# Minibinder variants against a Burkholderiales ferredoxin

The site on this Burkholderiales ferredoxin posed a mixed chemical problem. Exposed leucines on a helix lay among glutamates, while the neighbouring loops presented arginines and valines, so a binder had to cover nonpolar surface while accommodating both kinds of charge. All structures and shifts in binding described here were computed, not measured.

Target sequence: MSKQDVLGNKVWTVTIQPQGWTCEAQDELSLLEAALLEGIRIPNSCRNGTCRTCMCQMRAGEIRYQIDWPGLSLEEKQEGWILPCVAQACSDVVLDVPAAVKV

Starting binder, 91 residues: SRFRRAGRRFLRVLRREAARERDPEVRRLYEESAAALARALREGTVRTKKENYAKLRKLYKAVRYQGKRRVLRKLIDFGIPLADELERLEQ

This is the structural model for those sequences.
């Protein structure tokens, strides 16, 4: 079940572990962009799903990708690896991003 | 640099949006962001870029509340290179 903003858009909570930081994700923002708006920088380079610099474990929740061919193997997806730069939240999510920093 | 090119382009956006904005409180946020960005472009210091980022975050919240999605995307598109620049300067 999703929260809604004042315009009726779904809003999800993203939790960044181990730091314990949170941010809000909206339908059109990637997880990387959503974190950025709270001053949280997730490691990134290409931001188009190919270089895997942003790759991290999702401990809970659901996502969908903004691109058809994210640069993850089937095995990596099955093990919970995601690419936050091209992933959108479909639920509240929990990410393990020890390298994330506040800017 | 990538930050400077993006910053010059974005400064024009901020000034245009400030001129069009009818809510005086939101217009002030556009003007403050533009001033902070101009200072960051002129001085190029960690301090001025952090001030720019802080103003951008306040403006983002106001624009999100208004539902102006096209402007919101432009704020995010500038926020990425600014965050990259701040991280680089801290290393």

The binder initially engaged the site mainly through helices 3 and 4, and served as the first baseline. Below, residues belong to the binder unless assigned to the target.

1. Changing tyrosine 60 to glutamate and arginine 73 to glutamine gave a predicted loss. Tyr60 in helix 3 had rested on the target's Leu37, and Arg73 in helix 4 had paired with the target's Glu33. The variant could not be placed reliably; adding negative charge near an acidic helix may have been unfavorable.

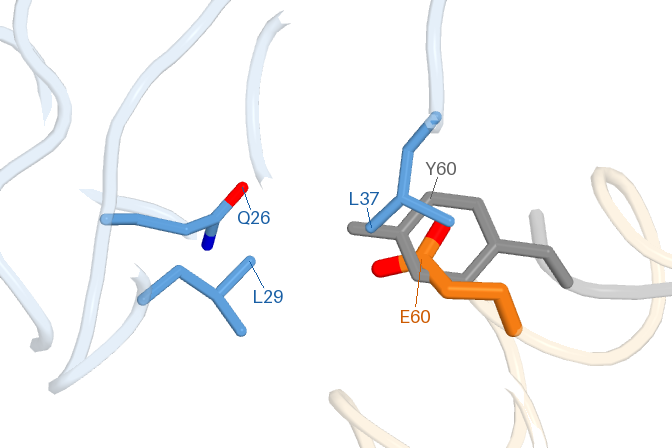
Tyrosine 60 to glutamate, with the old side chain gray, the new one orange and target residues Gln26, Leu29 and Leu37 blue. The close-ups each come from a single predicted structure, whose polar contacts are dashed; a bond that most other predictions lack is treated as absent in the text.

2. With tyrosine 60 to serine and arginine 64 to histidine, computed binding went up. Ser60 only grazed the target's Leu37. Position 64 gave up a salt bridge to the target's Glu24 but gained a hydrogen bond to its Gln26 and packing against its Leu29. Lys61 also paired with the target's Glu38. Both changes entered the baseline, their separate contributions unknown.

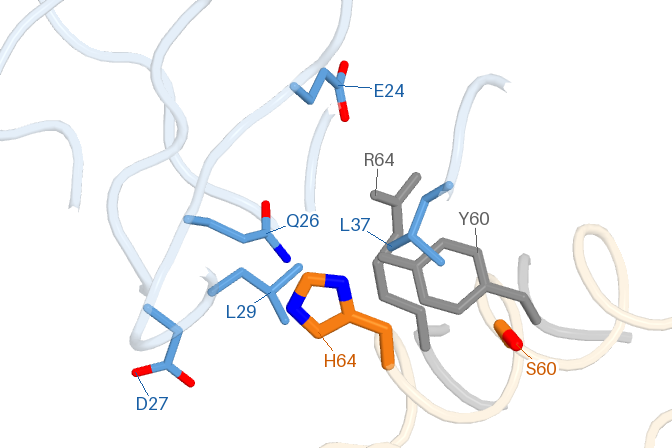
Arginine 64 to histidine and tyrosine 60 to serine, beside target Glu24, Gln26, Leu29 and Leu37.

3. Tyrosine 53 to threonine, arginine 57 to tryptophan and aspartate 84 to serine produced a large predicted loss. Tyr53 and Arg57 had hydrogen-bonded to the target's backbone at Leu36 and Leu37, while Asp84 had bridged the target's Arg41 and Arg47. With all three replaced, no dependable binding geometry emerged.

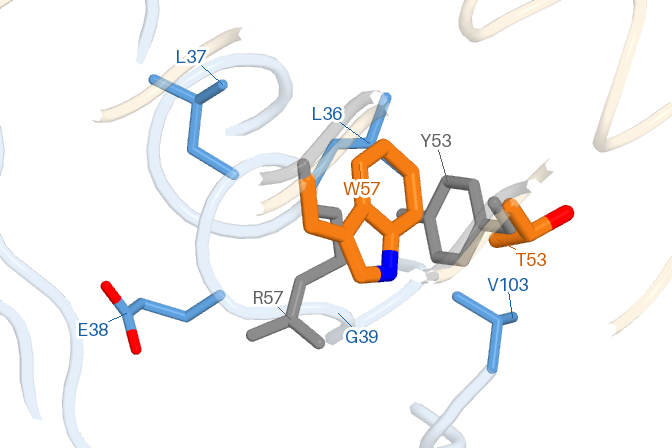
Arginine 57 to tryptophan and tyrosine 53 to threonine, near target Leu36, Leu37 and Glu38.

4. Predicted affinity fell sharply with arginine 69 to asparagine and leucine 72 to alanine. In helix 4, Arg69 had formed a salt bridge with the target's Glu28, and Leu72 had brushed the target's Leu29. The new arrangement was uncertain, but short, neutral asparagine could not supply that charge pair.

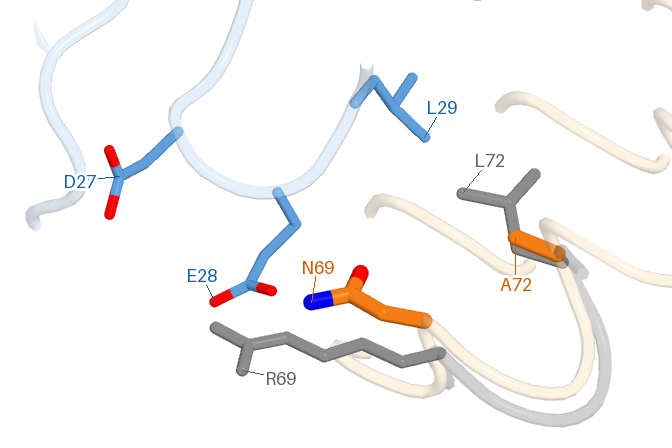
Arginine 69 to asparagine and leucine 72 to alanine, near target Glu28 and Leu29.

5. The variant with isoleucine 80 to phenylalanine and alanine 83 to glutamate was far inferior by the score. Ile80 had lain against the target's Leu36 and Arg47, and Ala83 had skimmed the target's Leu36, Arg41 and Val103. No trustworthy complex resulted, perhaps because glutamate suited that partly nonpolar spot poorly.

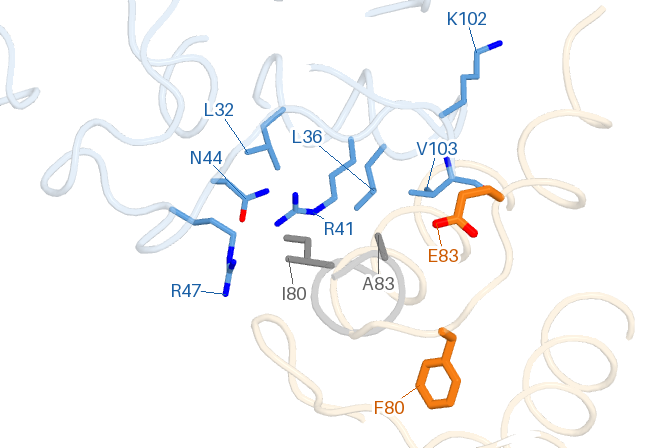
Isoleucine 80 to phenylalanine and alanine 83 to glutamate, overlaid on the baseline pose near target Leu36, Arg41 and Arg47.

6. Changing arginine 69 to lysine and arginine 73 to tyrosine was expected to hurt greatly. The arginines had paired with the target's Glu28 and Glu33, and the variant's placement was unresolved. Lysine kept its charge whereas tyrosine did not, making position 73 the likelier cause.

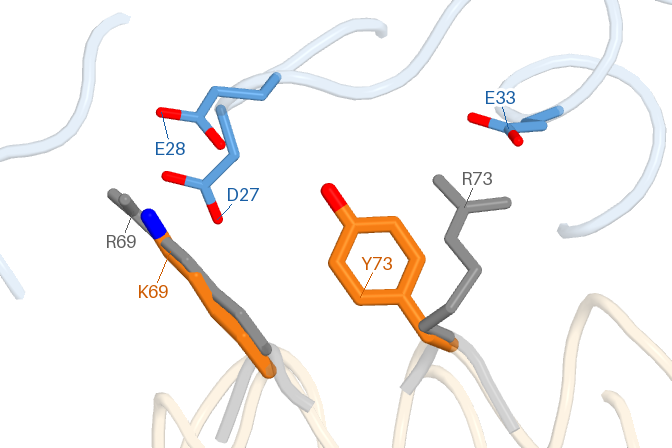
Arginine 69 to lysine and arginine 73 to tyrosine, beside target Glu28 and Glu33.

7. Arginine 69 to lysine with glutamate 87 to lysine left computed binding about level, and the baseline stood. Lys69 preserved the bridge to the target's Glu28, further implicating Tyr73 in the previous variant. Lys87 replaced a salt bridge to the target's Arg41 with a like-charge contact, suggesting that this pair mattered little.

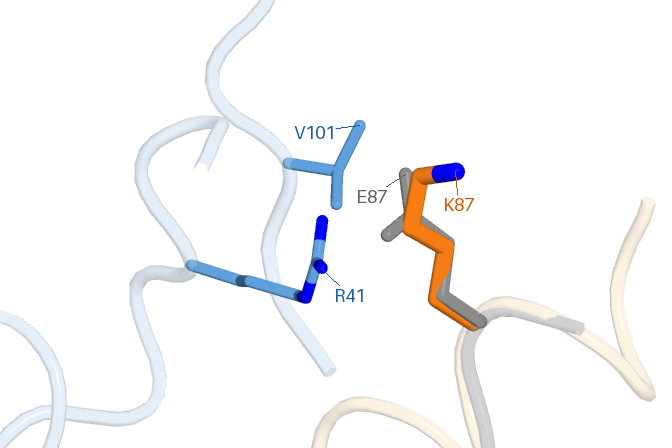
Glutamate 87 to lysine, near target Arg41 and Val101.

8. Computed binding went down with tyrosine 53 to valine, lysine 61 to histidine and arginine 73 to histidine. Val53 still met the target's Val103 but lost the backbone hydrogen bond. The histidines, shorter and mostly uncharged, did not maintain the salt bridges to the target's Glu38 and Glu33.

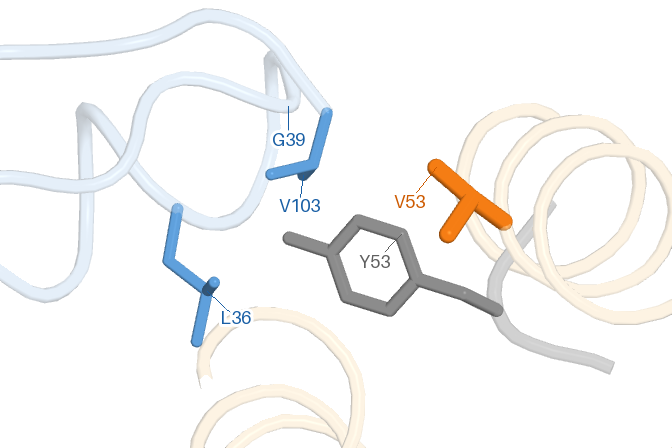
Tyrosine 53 to valine, beside target Leu36, Gly39 and Val103.

9. Serine 60 to tryptophan and tyrosine 65 to tryptophan brought a predicted loss. Trp60 covered the target's Leu36 and Leu37, and Trp65 reached the target's Asp5 as well as its Val6. Both rings added contact, so the contacts did not explain the result.

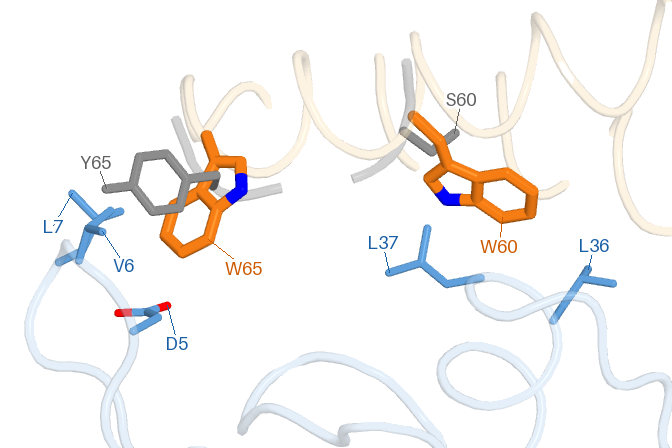
Tyrosine 65 to tryptophan and serine 60 to tryptophan, with target Asp5, Val6, Leu36 and Leu37.

10. With alanine 83 to serine alone, predicted affinity fell steeply. The methyl group had made only glancing contact with the target's Leu36, Arg41 and Val103, and the variant had no reliable placement. Such light contacts offered little explanation for so large an effect.

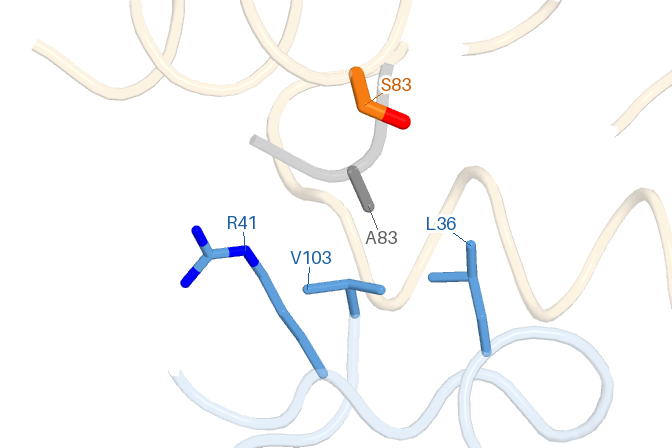
Alanine 83 to serine, overlaid on the baseline pose near target Leu36, Arg41 and Val103.

11. Changing arginine 57 to tyrosine caused a large predicted loss. Arg57 had combined a hydrogen bond to the target's Leu37 backbone, a salt bridge to its Glu38 and packing over its Gly39. The complex became uncertain, plausibly because a rigid, neutral ring could not fill all these roles.

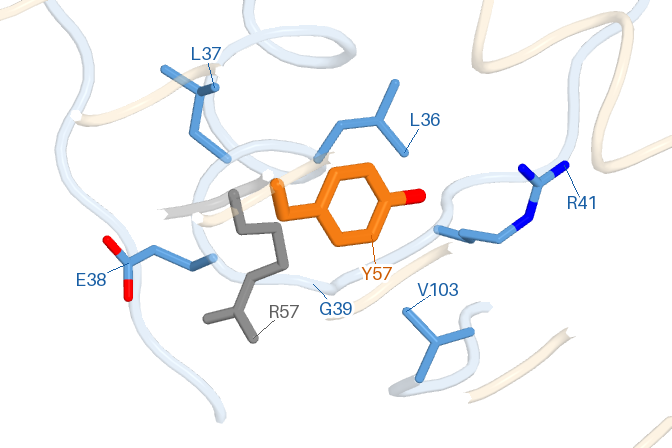
Arginine 57 to tyrosine, beside target Leu37, Glu38 and Gly39.

12. Lysine 61 to alanine, histidine 64 to asparagine and arginine 73 to methionine were together expected to hurt badly. The original residues had engaged the target's Glu38, Gln26 and Glu33, respectively. No clear binding mode remained, consistent with a need for positive charges opposite those glutamates.

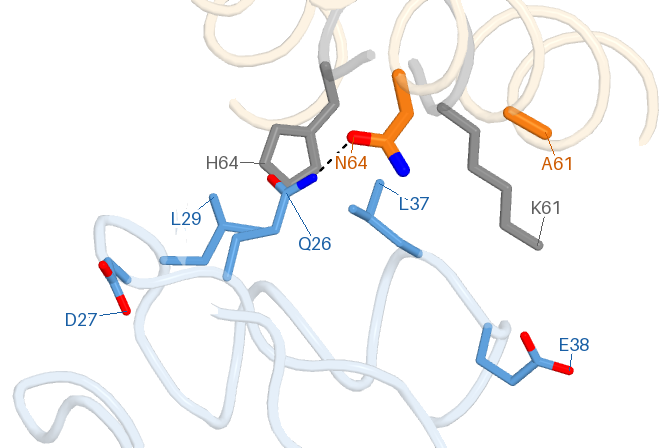
Histidine 64 to asparagine and lysine 61 to alanine, near target Gln26, Leu29 and Glu38.

13. Combining arginine 57 to methionine, isoleucine 76 to histidine and alanine 83 to glutamate sent computed binding far down. The changes removed Arg57's charged, hydrogen-bonding tip, replaced the side chain lying against the target's Glu33 and again put an acid at position 83. Without a dependable structure, their effects could not be separated.

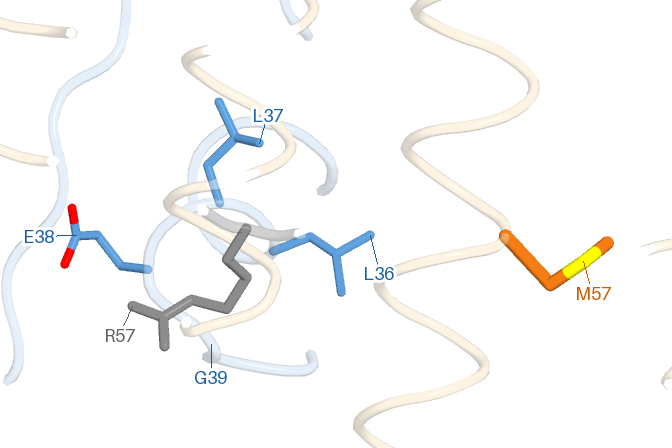
Arginine 57 to methionine, overlaid on the baseline pose near target Leu37, Glu38 and Gly39.

14. Histidine 64 to methionine, tyrosine 65 to lysine and isoleucine 80 to phenylalanine produced a large predicted gain. Phe80 kept contact with the target's Leu36 and Arg47 and extended to its Leu32 and Glu33. Met64 lost the hydrogen bond but lay against the target's Gln26 and Leu37, while Lys65 largely released the target's Val6. Better coverage of the leucines probably helped, though no change was isolated. All three joined the baseline, and the result pointed toward Glu83 as the problem in variant 5.

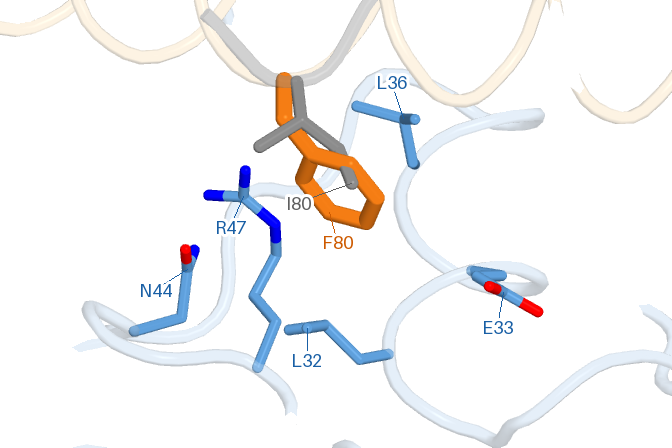
Isoleucine 80 to phenylalanine, among target Leu32, Glu33, Leu36 and Arg47.

15. The variant carrying lysine 65 to leucine and glycine 67 to methionine was far inferior by the score. Both positions had scarcely reached the target's Leu7, and the new placement was unreliable. Lost contacts could hardly account for this; the binder's loop may have needed glycine's flexibility.

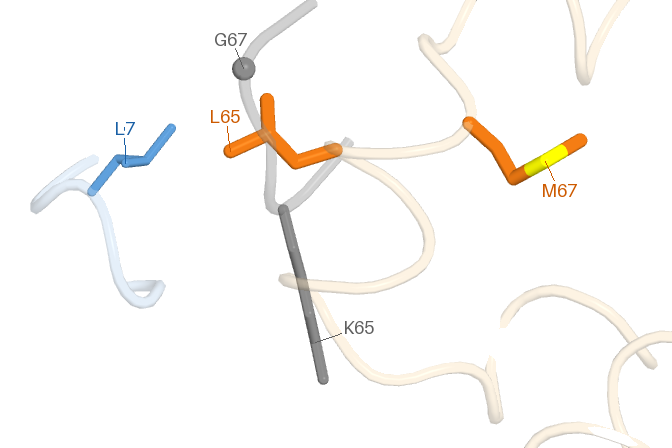
Lysine 65 to leucine and glycine 67 to methionine, overlaid on the baseline pose near target Leu7.

16. Predicted affinity fell markedly with tyrosine 53 to glutamine. Tyr53 had hydrogen-bonded to the target's Leu36 backbone and covered its Leu36, Gly39 and Val103, whereas Gln53 merely brushed the target's Arg41. Phe80 also slipped off the target's Leu32 and Glu33, suggesting that the tyrosine helped seat the wider interface.

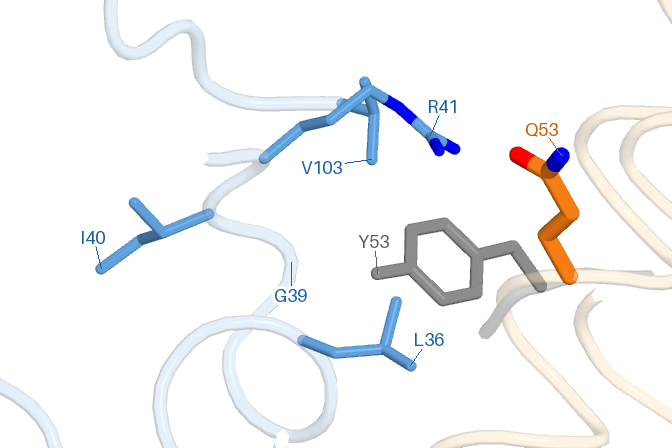
Tyrosine 53 to glutamine, beside target Leu36, Gly39, Arg41 and Val103.

17. Changing leucine 86 to isoleucine was expected to help, and it entered the baseline. Both helix 4 side chains rested on the target's Val103, but Ala83 now did too, and Arg57 regained its hydrogen bond to the target's Leu37 backbone. The different branching may have allowed a closer fit.

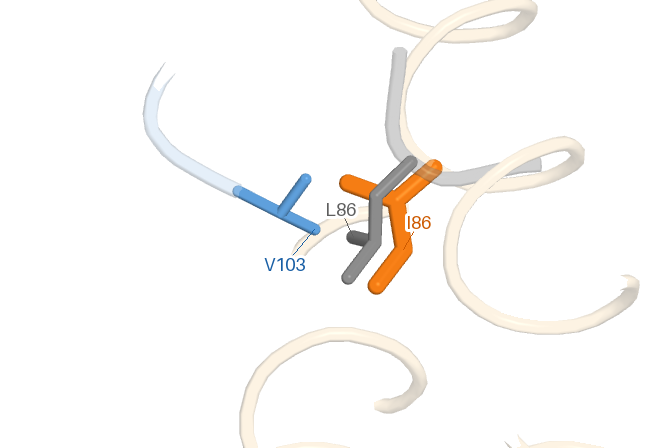
Leucine 86 to isoleucine, beside target Val103.

18. Lysine 49 to methionine left predicted affinity essentially unchanged and was not carried forward. Neither side chain at this helix 3 position made lasting contact with the target.

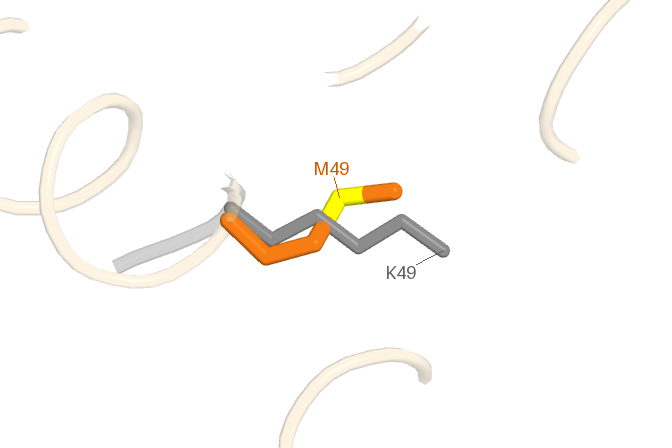
Lysine 49 to methionine, with no target residue close enough to draw.

19. With proline 81 to valine and alanine 83 to serine, predicted affinity rose, and both were kept. Position 83 exchanged packing on the target's Val103 for a hydrogen bond to its Arg41; position 81 had no persistent target contact before or after. Since serine alone had fared badly in variant 10, its effect apparently depended on context, perhaps the removal of proline from helix 4 or the intervening baseline changes.

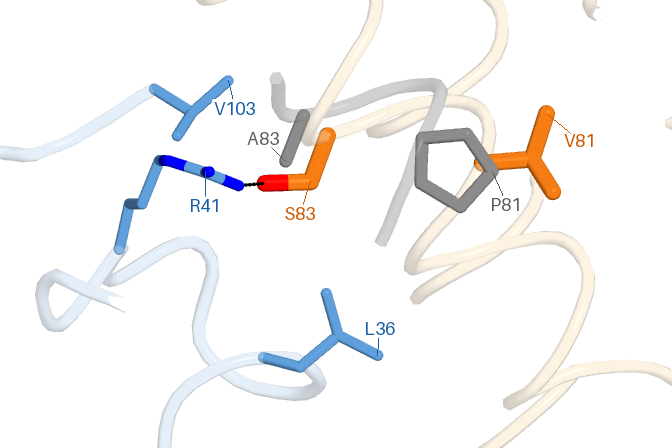
Alanine 83 to serine and proline 81 to valine, with target Leu36, Arg41 and Val103.

Variant 19 was the best overall, far superior to the start by the score and with a confidently modelled interface. It carried Ser60, Met64, Lys65, Phe80, Val81, Ser83 and Ile86.

Final sequence: SRFRRAGRRFLRVLRREAARERDPEVRRLYEESAAALARALREGTVRTKKENYAKLRKLSKAVMKQGKRRVLRKLIDFGFVLSDEIERLEQ

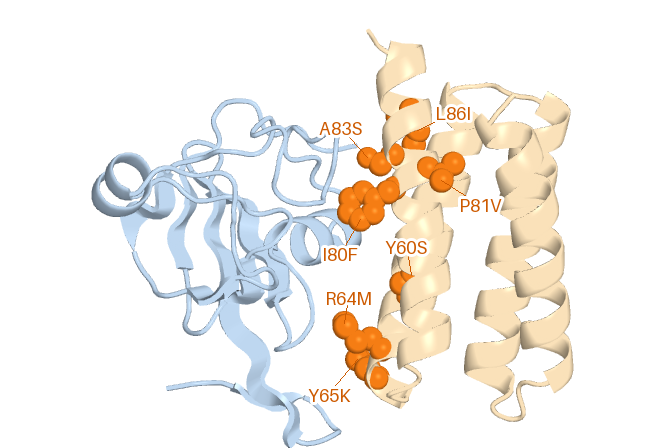
The final complex, with the target pale blue, the binder pale orange and side chains differing from the start as orange spheres.

The predictions favored a binder that held the target's backbone through tyrosine at 53 and arginine at 57, and covered its nonpolar surface with an aromatic ring at 80, methionine at 64 and isoleucine at 86. Around these, they favored positive side chains at 61, 69 and 73 facing the target's Glu38, Glu28 and Glu33, and aspartate at 84 facing its Arg41 and Arg47, though that evidence came from combined changes. Small residues suited 60 and 83, with Ser83 favored only in the later background containing Val81. The predictions argued against replacing Tyr53 or Arg57, neutralizing Arg73, placing glutamate at 60 or 83, and adding bulk merely to increase contact.